The binder covers a largely acidic face of a bacterial DUF2283 domain-containing protein, where strands carrying aspartates, glutamates and a few aromatic and small hydrophobic side chains meet a loop bearing an arginine. It is an antibody Fv, with a heavy chain (HC) and a light chain (LC).

Target: MRLEYFPDTDTLYIQLTDVRGADAQEVAEDVVLDFDDKGNVIGIEIEHASRRMNLRDLHVSALPQAV

Starting design: VH: QVQLQESGPGLVKPSETLSLTCTVSGGKLMTVNFLLGWIRQPPGKGLEWIGSIGKGGKTNYNPSLKSRVTISVDTSKNQFSLKMNSMTAADTAVYYCARLAIYRSSRSPDDEDAFIYYWGQGTLVTVSS VL: QSALTQPPSVSGAPGQRVAISCTGSSAYIGDGNLVHWYQQLPRTAPKLLIYGSNTRPSGVPDRFSGSQSGTSASLVITGLQPEDEADYFCQSYERSLGRVVFGTGTKVTVL

Predicted structure:
């Protein structure tokens, strides 16, 4: 799993898989899901990310590996 | 299902400016993983990339066309546009809009790749007096 | 000269195997520069056939396959069908310049 922040657009992207995406749909305000061509969710895009969360603070627990 | 549709004039006089619009339906216009692009094909010839625009407005143009081309986005209308100045007979072609998918490997994020998942149906633009 | 070169034409009888090459410099084909393929049926828009060198999107028959090695890529059609008569284009993406580059195109004729 990979998190990438795009400062120019204030967008946080959460990549769930290494599969290339075919489509994207906004499912809630500022929340977009990426899909492969079979309809599986492969990523999450969060717009206006700095207004919605603290980007300098990432807390991770109980994952198999450290982030 | 995502669909792309070109609209604009089919006939342009020499030295005038081509203006085409692509309307995107059935999905999100822009994400960090999409590019919006224009491609052309002269009758009986191959495909030529004109340029692309990404989220945040970054453009990349074919160097041979760069001085004449502008690509822009209107997110409120789910549209993006091509403007090409100083048209000549050599610019007669079918013009396609396209949406490219971007891939960045999690192992090597600098290894960006892009391909055209969705093509518009194409519009013939003829340059003639 | 084009950055990606394809043979102008290939032909085969129904049921046969045809292969289409796509060659270029290491700037356009190599590690991190995967080749994608498009099929253009007569009087239609191109359609994605293979992406990421060897992946078929949903709806593309398994008689189409792709591979890539060194500065060369190949599209193979096995069990050639009359409906496969079309133009085929390879494509790569040059990240540092943001450039989309198409191959010269190959016409496949079914005899």
């Amino acid at each position: 799993m990979r998190l990438e922040y795009f400062p120019d657009t204030d967008t946080l992207y959460i990549q769930l898989t290494d599969v290339r995406g075919a489509d994207a749909q906004e499912v809630a305000e500022d929340v977009v899901l990426d899909f492969d061509d079979k309809g599986n969710v492969i990523g999450i895009e969060i717009e206006h990310a700095s207004r919605r969360m603290n980007l300098r603070d990432l807390h991770v627990s109980a994952l198999p590996q450290a982030v | 299902q995502v669909q792309l549709q070109e609209s604009g004039p089919g006939l342009v006089k020499p030295s005038e400016t081509l203006s085409l619009t692509c309307t995107v339906s059935g999905g999100k216009l822009m994400t960090v993983n999409f590019l919006l692009g224009w491609i052309r094909q002269p009758p009986g010839k191959g495909l030529e990339w004109i340029g692309s625009i990404g989220k945040g407005g970054k453009t990349n143009y074919n160097p041979s066309l760069k001085s004449r081309v502008t690509i822009s986005v209107d997110t409120s209308k789910n549209q993006f546009s091509l403007k090409m100045n100083s048209m000549t007979a050599a610019d007669t072609a079918v013009y396609y809009c396209a949406r490219l998918a971007i891939y960045r490997s999690s192992r090597s994020p600098d290894d960006e790749d892009a391909f055209i998942y969705y093509w518009g149906q194409g519009t013939l633009v003829t340059v003639s007096s | 000269q084009s950055a990606l070169t394809q043979p102008p034409s290939v032909s085969g009888a129904p049921g046969q195997r045809v292969a289409i090459s796509c060659t270029g410099s290491s700037a356009y084909i190599g590690d991190g520069n995967l080749v994608h393929w498009y099929q253009q049926l007569p009087r239609t828009a191109p359609k994605l056939l293979i992406y990421g060198s060897n992946t078929r999107p949903s709806g593309v028959p398994d008689r189409f396959s792709g591979s890539q090695s060194g500065t060369s890529a190949s599209l193979v059609i096995t069990g050639l069908q009359p409906e496969d008569e079309a133009d085929y284009f390879c494509q790569s993406y040059e990240r540092s310049l943001g450039r989309v580059v198409f191959g010269t195109g190959t016409k496949v004729t079914v005899l």

All structures and outcomes here are computed predictions, untested by experiment. Numbering is sequential along each chain, and residues without an HC or LC label belong to the target.

## Design 1: HC Gly56→Leu/HC Ser106→Ile

In the starting design, HC Gly56 in CDR-H2 grazes Thr9, and HC Ser106 in CDR-H3 hydrogen-bonds to Asp18. The prediction is essentially unchanged, so neither mutation is kept. The leucine reaches Phe6 and Thr9, and the isoleucine lies against Met1, Arg2, Gln15, Thr17 and Asp18, but the wider contact brings no evident benefit.

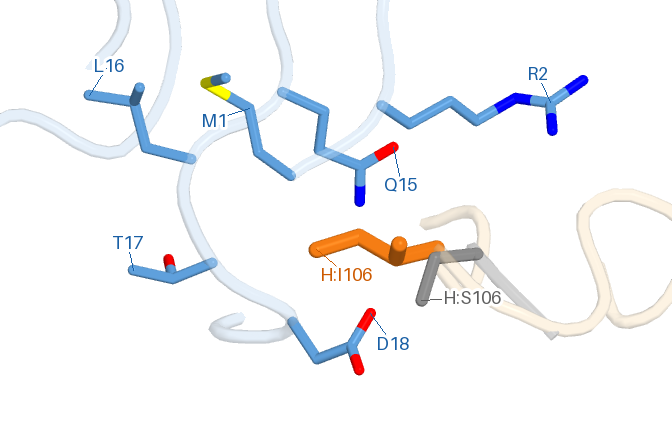
HC Ser106→Ile near Met1, Arg2, Gln15 and Asp18, with the old side chain gray, the new one orange and target residues blue. These views use one predicted model apiece and draw its polar contacts as dashes; the text follows the consensus of the predictions, so the two can differ.

## Design 2: HC Asp113→Tyr/LC Tyr51→Ser

Both original residues meet Arg20, HC Asp113 in CDR-H3 through a salt bridge and framework LC Tyr51 through packing. The design comes out level with the start and is set aside. The serine hardly reaches Arg20, while the new tyrosine rests against it and forms a hydrogen bond, perhaps offsetting the losses.

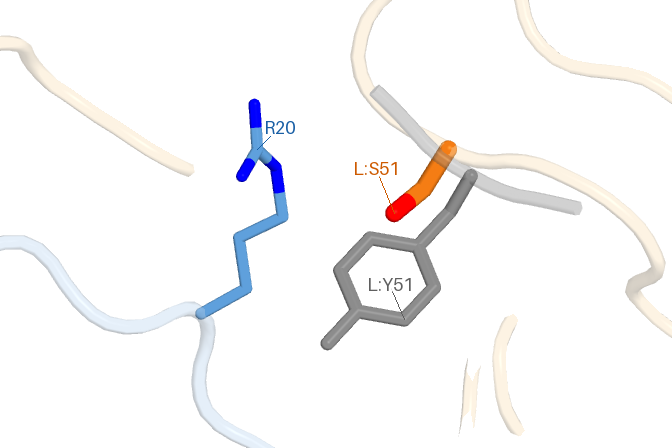
LC Tyr51→Ser beside Arg20.

## Design 3: HC Val32→Ala/HC Asp113→Pro

HC Val32 in CDR-H1 sits among Phe6, Thr11, Tyr13 and Glu45, while HC Asp113 pairs with Arg20. This design is predicted to bind more weakly and is dropped. Alanine no longer packs against Thr11 or Glu45, and proline gives up the salt bridge. Either loss could be responsible.

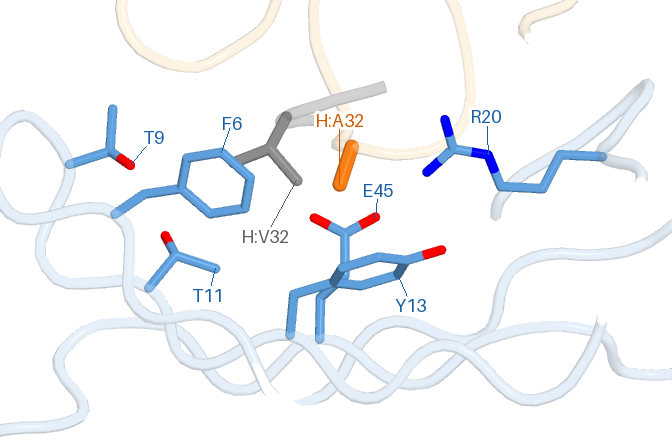
HC Val32→Ala with Phe6, Thr11, Tyr13 and Glu45.

## Design 4: HC Met30→Ile

HC Met30 in CDR-H1 makes no lasting contact with the target. With isoleucine there, the design comes out far ahead in the prediction and becomes the best design so far. The isoleucine also stays off the target, though HC Phe34 gains contact with Gly21 and Ala22, and HC Lys55 with Thr11. A β-branched residue may steady the loop, but direct contacts do not explain the gain.

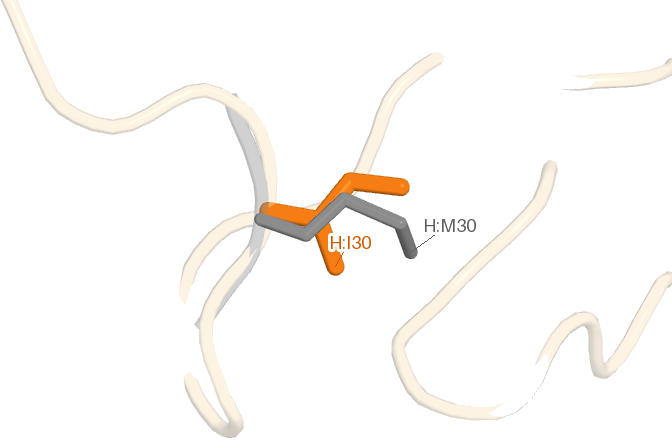
HC Met30→Ile, with no target residue near enough to show.

## Design 5: HC Asn33→Trp/HC Arg104→Gln

HC Asn33 in CDR-H1 hydrogen-bonds to Tyr13 and Asp34. HC Arg104 in CDR-H3 pairs with Glu4, makes a backbone hydrogen bond to Gln15 and lies near the like-charged Arg2. By the model, the mutant is far less likely to bind, and it is discarded. It cannot be placed reliably on the target. Tryptophan may be too large for this polar site, although the lost charge could also matter.

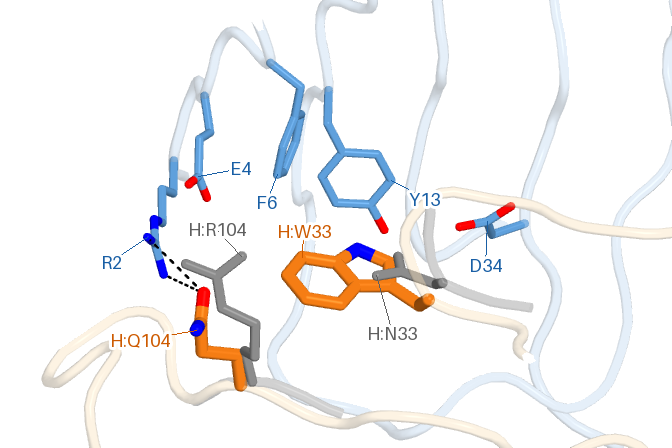
HC Asn33→Trp/HC Arg104→Gln with Arg2, Glu4, Tyr13 and Asp34.

## Design 6: HC Tyr117→Thr

HC Tyr117 in CDR-H3 lies against Ala22 and Asp37, hydrogen-bonding to the latter. Predicted binding hardly moves, and the tyrosine stays. Threonine only brushes Ala22, but LC Tyr51 picks up a hydrogen bond to Asp37, which may compensate.

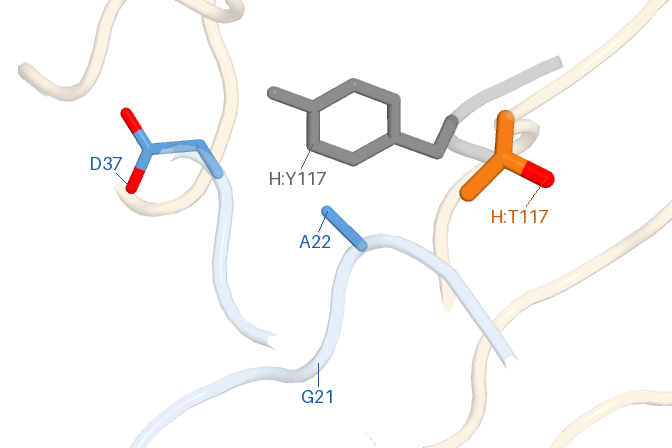
HC Tyr117→Thr near Gly21, Ala22 and Asp37.

## Design 7: HC Lys28→Phe/HC Asp113→Tyr

HC Lys28 in CDR-H1 lies across Ala24 and Val32 and forms salt bridges with Glu26 and Glu47; HC Asp113 forms one with Arg20. The pair falls far behind in the prediction and is not kept. Phenylalanine preserves the packing without the charge pairing, and the tyrosine finds no stable partner. Since design 2 tolerates that tyrosine in another setting, losing the lysine is the likelier cause.

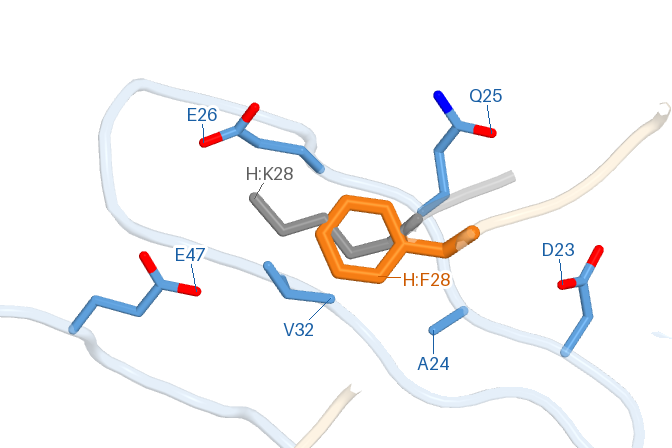
HC Lys28→Phe with Ala24, Glu26, Val32 and Glu47.

## Design 8: HC Arg99→Leu/LC Gly52→Ser

HC Arg99 in CDR-H3 makes a salt bridge with Asp23, and LC Gly52 in CDR-L2 skims Arg20. Binding is predicted to be much weaker, so both mutations are dropped. The model settles on no dependable arrangement of the complex. Removing the charge opposite Asp23 is a plausible reason, but the serine cannot be excluded.

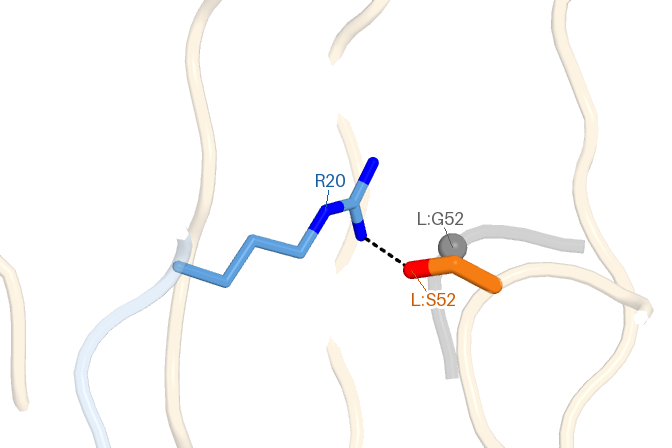
LC Gly52→Ser next to Arg20.

## Design 9: HC Ala101→Asn/HC Tyr117→Trp

In CDR-H3, HC Ala101 just reaches Gly21, while HC Tyr117 contacts Ala22 and Asp37. The result is more likely to bind, by the model, and becomes the best design so far. Asparagine hydrogen-bonds to the backbone of Gly21 and Ala22. Tryptophan retains the packing but not the hydrogen bond to Asp37, and HC Tyr118 now engages Asp23. Satisfying the target's backbone probably helps, though the two mutations are not separated here.

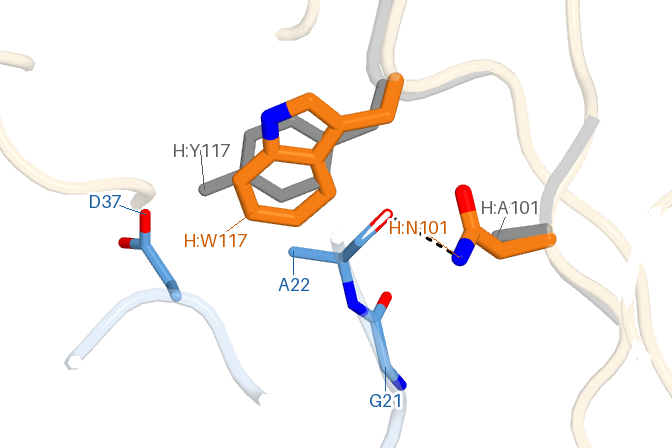
HC Ala101→Asn/HC Tyr117→Trp with Gly21, Ala22 and Asp37.

## Design 10: LC Leu34→Asp

LC Leu34 in CDR-L1 has only glancing contact with Arg20. The mutant comes out behind in the prediction and is not adopted. Aspartate does form a salt bridge with Arg20, so the contacts leave the decline unexplained. In these surroundings, the bridge may not repay the cost of stripping water from the charge.

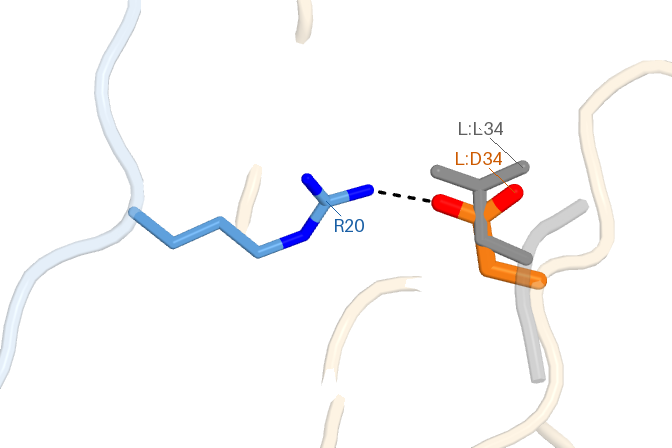
LC Leu34→Asp beside Arg20.

## Design 11: HC Gly27→Arg/LC Leu34→Lys

HC Gly27 in CDR-H1 lightly touches Ala24, as LC Leu34 does Arg20. The design is about as likely to bind as before, by the model, and neither mutation is retained. Arginine pairs with Asp23 and lysine lies along Arg20, but HC Asn101 loses its hydrogen bond to Ala22 and HC Val32 its contact with Tyr13. Gains and losses may cancel.

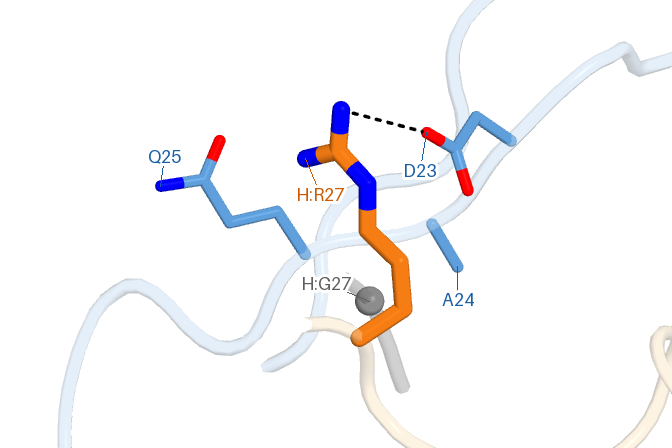
HC Gly27→Arg near Asp23, Ala24 and Gln25.

## Design 12: HC Phe115→Trp/LC Leu34→Asp

HC Phe115 in CDR-H3 rests against Arg20, which LC Leu34 scarcely reaches. This combination is predicted to bind more tightly, and both mutations enter the best design so far. Tryptophan lies against Arg20 while aspartate forms a salt bridge with it. Because the aspartate alone falls behind in design 10, the tryptophan appears to make the difference, perhaps through a better cation–π interaction. Whether the aspartate helps alongside it is unknown.

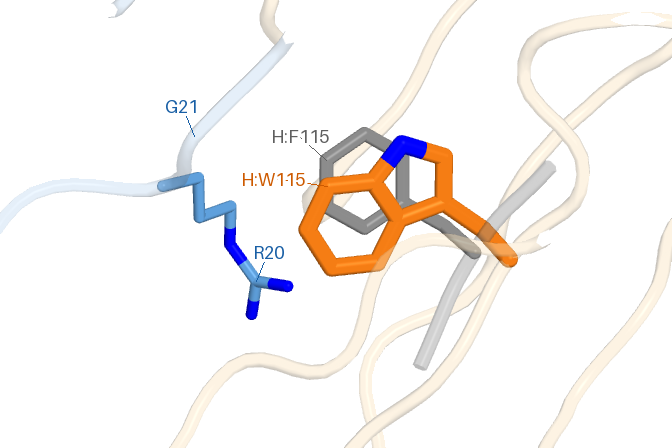
HC Phe115→Trp with Arg20 and Gly21.

## Design 13: HC Asn101→Leu

HC Asn101 hydrogen-bonds to the backbone of Gly21 and Ala22. Leucine puts the design far behind in the prediction, so asparagine stays. The similarly sized leucine touches both residues but cannot make those bonds, and the salt bridge from HC Asp113 to Arg20 also disappears. This suggests that the site needs a polar group as well as a fit in shape.

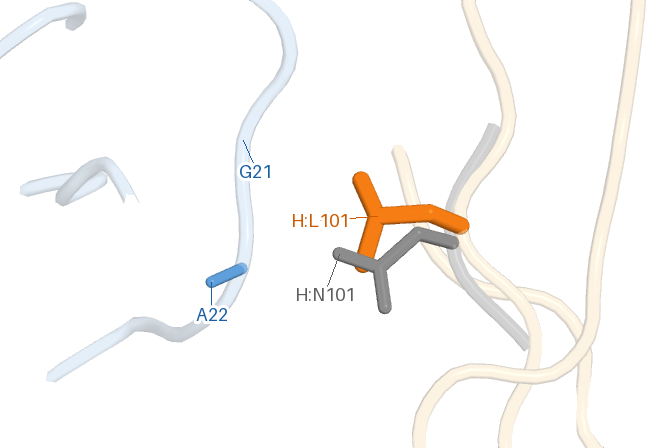
HC Asn101→Leu beside Gly21 and Ala22.

## Design 14: HC Thr31→Gln/LC Pro57→Asn

HC Thr31 in CDR-H1 brushes Ala24, Val32 and Glu45, and LC Pro57 in CDR-L2 grazes Asp37. The model finds this design much less likely to bind, and it is dropped. Glutamine presses against Val32 and Glu45, asparagine makes no stable contact, and both HC Phe34 and HC Arg99 lose Asp23. The longer side chain may shift the heavy-chain loops, or removing proline may loosen CDR-L2.

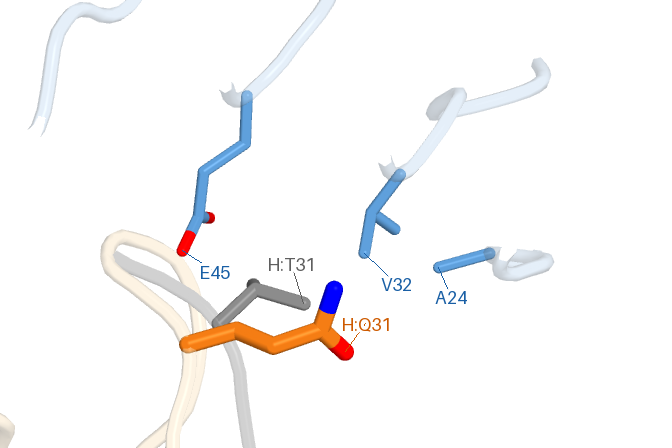
HC Thr31→Gln with Ala24, Val32 and Glu45.

## Design 15: HC Ser106→Ile/LC Pro57→His

HC Ser106 hydrogen-bonds to Asp18, while LC Pro57 sits at the edge of Asp37. The prediction shows no real change, and neither mutation is carried forward. Isoleucine makes the same broad contact as in design 1, and histidine hydrogen-bonds to Asp37. Packing lost at Thr11, Asp23 and Ala24 may balance these additions.

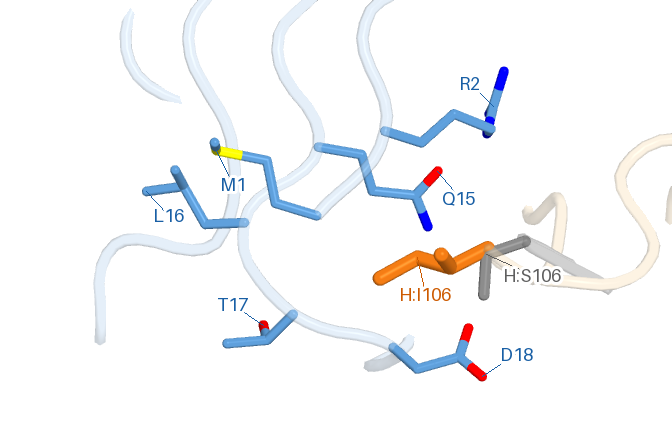
HC Ser106→Ile among Met1, Arg2, Gln15, Thr17 and Asp18.

## Design 16: HC Gly56→Ser

HC Gly56 makes marginal contact with Thr9. The mutant ties with the best design so far in the prediction, and glycine remains. Serine only skims Asp8 and Thr9, probably too lightly to matter.

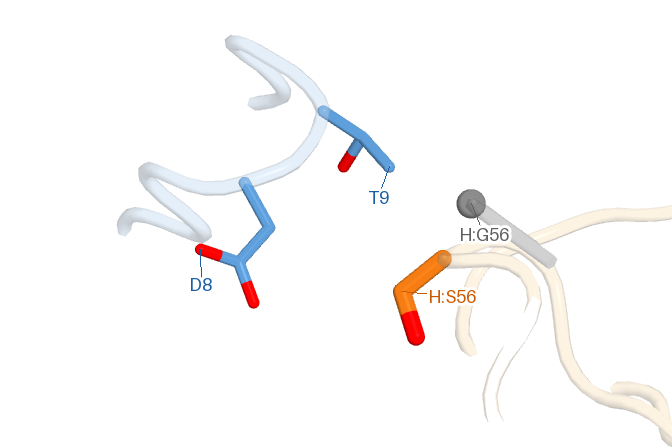
HC Gly56→Ser near Asp8 and Thr9.

## Design 17: HC Phe34→Ala/HC Arg99→Met

HC Phe34 in CDR-H1 covers Asp23 and Ala24, and HC Arg99 pairs with Asp23. The design is predicted to bind far more weakly and is rejected. Neither replacement holds any contact with the target. Losing both packing and charge pairing at Asp23 is the likely cause, though the share of each is unknown.

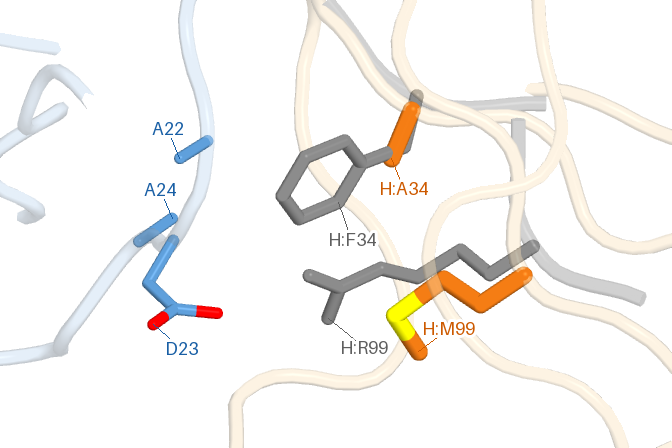
HC Phe34→Ala/HC Arg99→Met with Ala22, Asp23 and Ala24.

## Design 18: HC Gly56→Val/LC Tyr51→Trp

HC Gly56 just reaches Thr9, and LC Tyr51 leans on Arg20. In the prediction, the pair comes out far behind and is not kept. Valine hardly engages Asp8 and Thr9, while tryptophan spans Arg20 and Asp37. CDR-H1 loses packing at Thr11, Asp23 and Ala24, so added bulk at either position may nudge the Fv out of place.

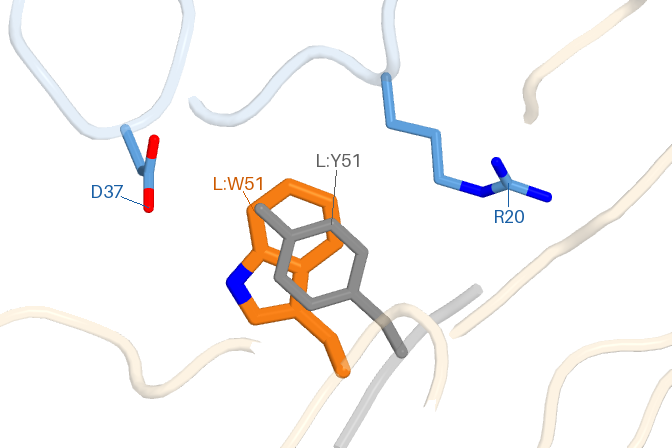
LC Tyr51→Trp with Arg20 and Asp37.

## What the target wants

The overall best is design 12, which carries HC Met30→Ile/HC Ala101→Asn/HC Phe115→Trp/HC Tyr117→Trp/LC Leu34→Asp. It comes out far ahead of the start in the prediction, with a confidently modelled interface.

Final design: VH: QVQLQESGPGLVKPSETLSLTCTVSGGKLITVNFLLGWIRQPPGKGLEWIGSIGKGGKTNYNPSLKSRVTISVDTSKNQFSLKMNSMTAADTAVYYCARLNIYRSSRSPDDEDAWIWYWGQGTLVTVSS VL: QSALTQPPSVSGAPGQRVAISCTGSSAYIGDGNDVHWYQQLPRTAPKLLIYGSNTRPSGVPDRFSGSQSGTSASLVITGLQPEDEADYFCQSYERSLGRVVFGTGTKVTVL

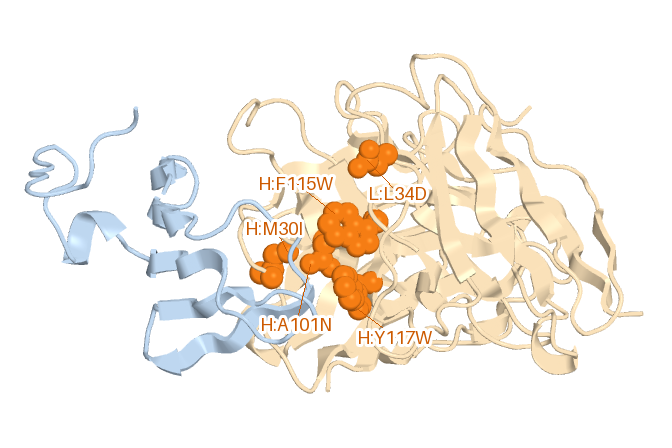
The final complex, with the target pale blue, the binder pale orange and side chains that differ from the start as orange spheres.

The predictions favor positive charges facing the acidic strands: HC Lys28 at Glu26 and Glu47, and HC Arg99 at Asp23, with aromatic HC Phe34 alongside. Near Tyr13, they favor compact, hydrophobic HC Val32 and small, polar HC Asn33. The evidence for all of these comes from paired mutations. HC Lys55 also pairs with Glu45 and Glu47, but is never varied.

Along Arg20 to Ala22, the model prefers a hydrogen-bonding side chain, HC Asn101, against the backbone and a large aromatic, HC Trp115, against the arginine. HC Asp113, LC Asp34 and LC Tyr51 also surround Arg20, and HC Trp117 covers Ala22 and Asp37, though none has a demonstrated benefit alone. HC Ile30 is strongly favored over methionine despite making no direct contact.

The predictions argue against trading HC Lys28, HC Arg99 or HC Asn101 for hydrophobic residues and, less certainly, against enlarging HC Thr31, HC Asn33 or LC Tyr51. Extra contact is not enough in itself: designs with broader packing at HC position 106 only draw level, and a further salt bridge to Arg20, added alone, leaves predicted binding weaker.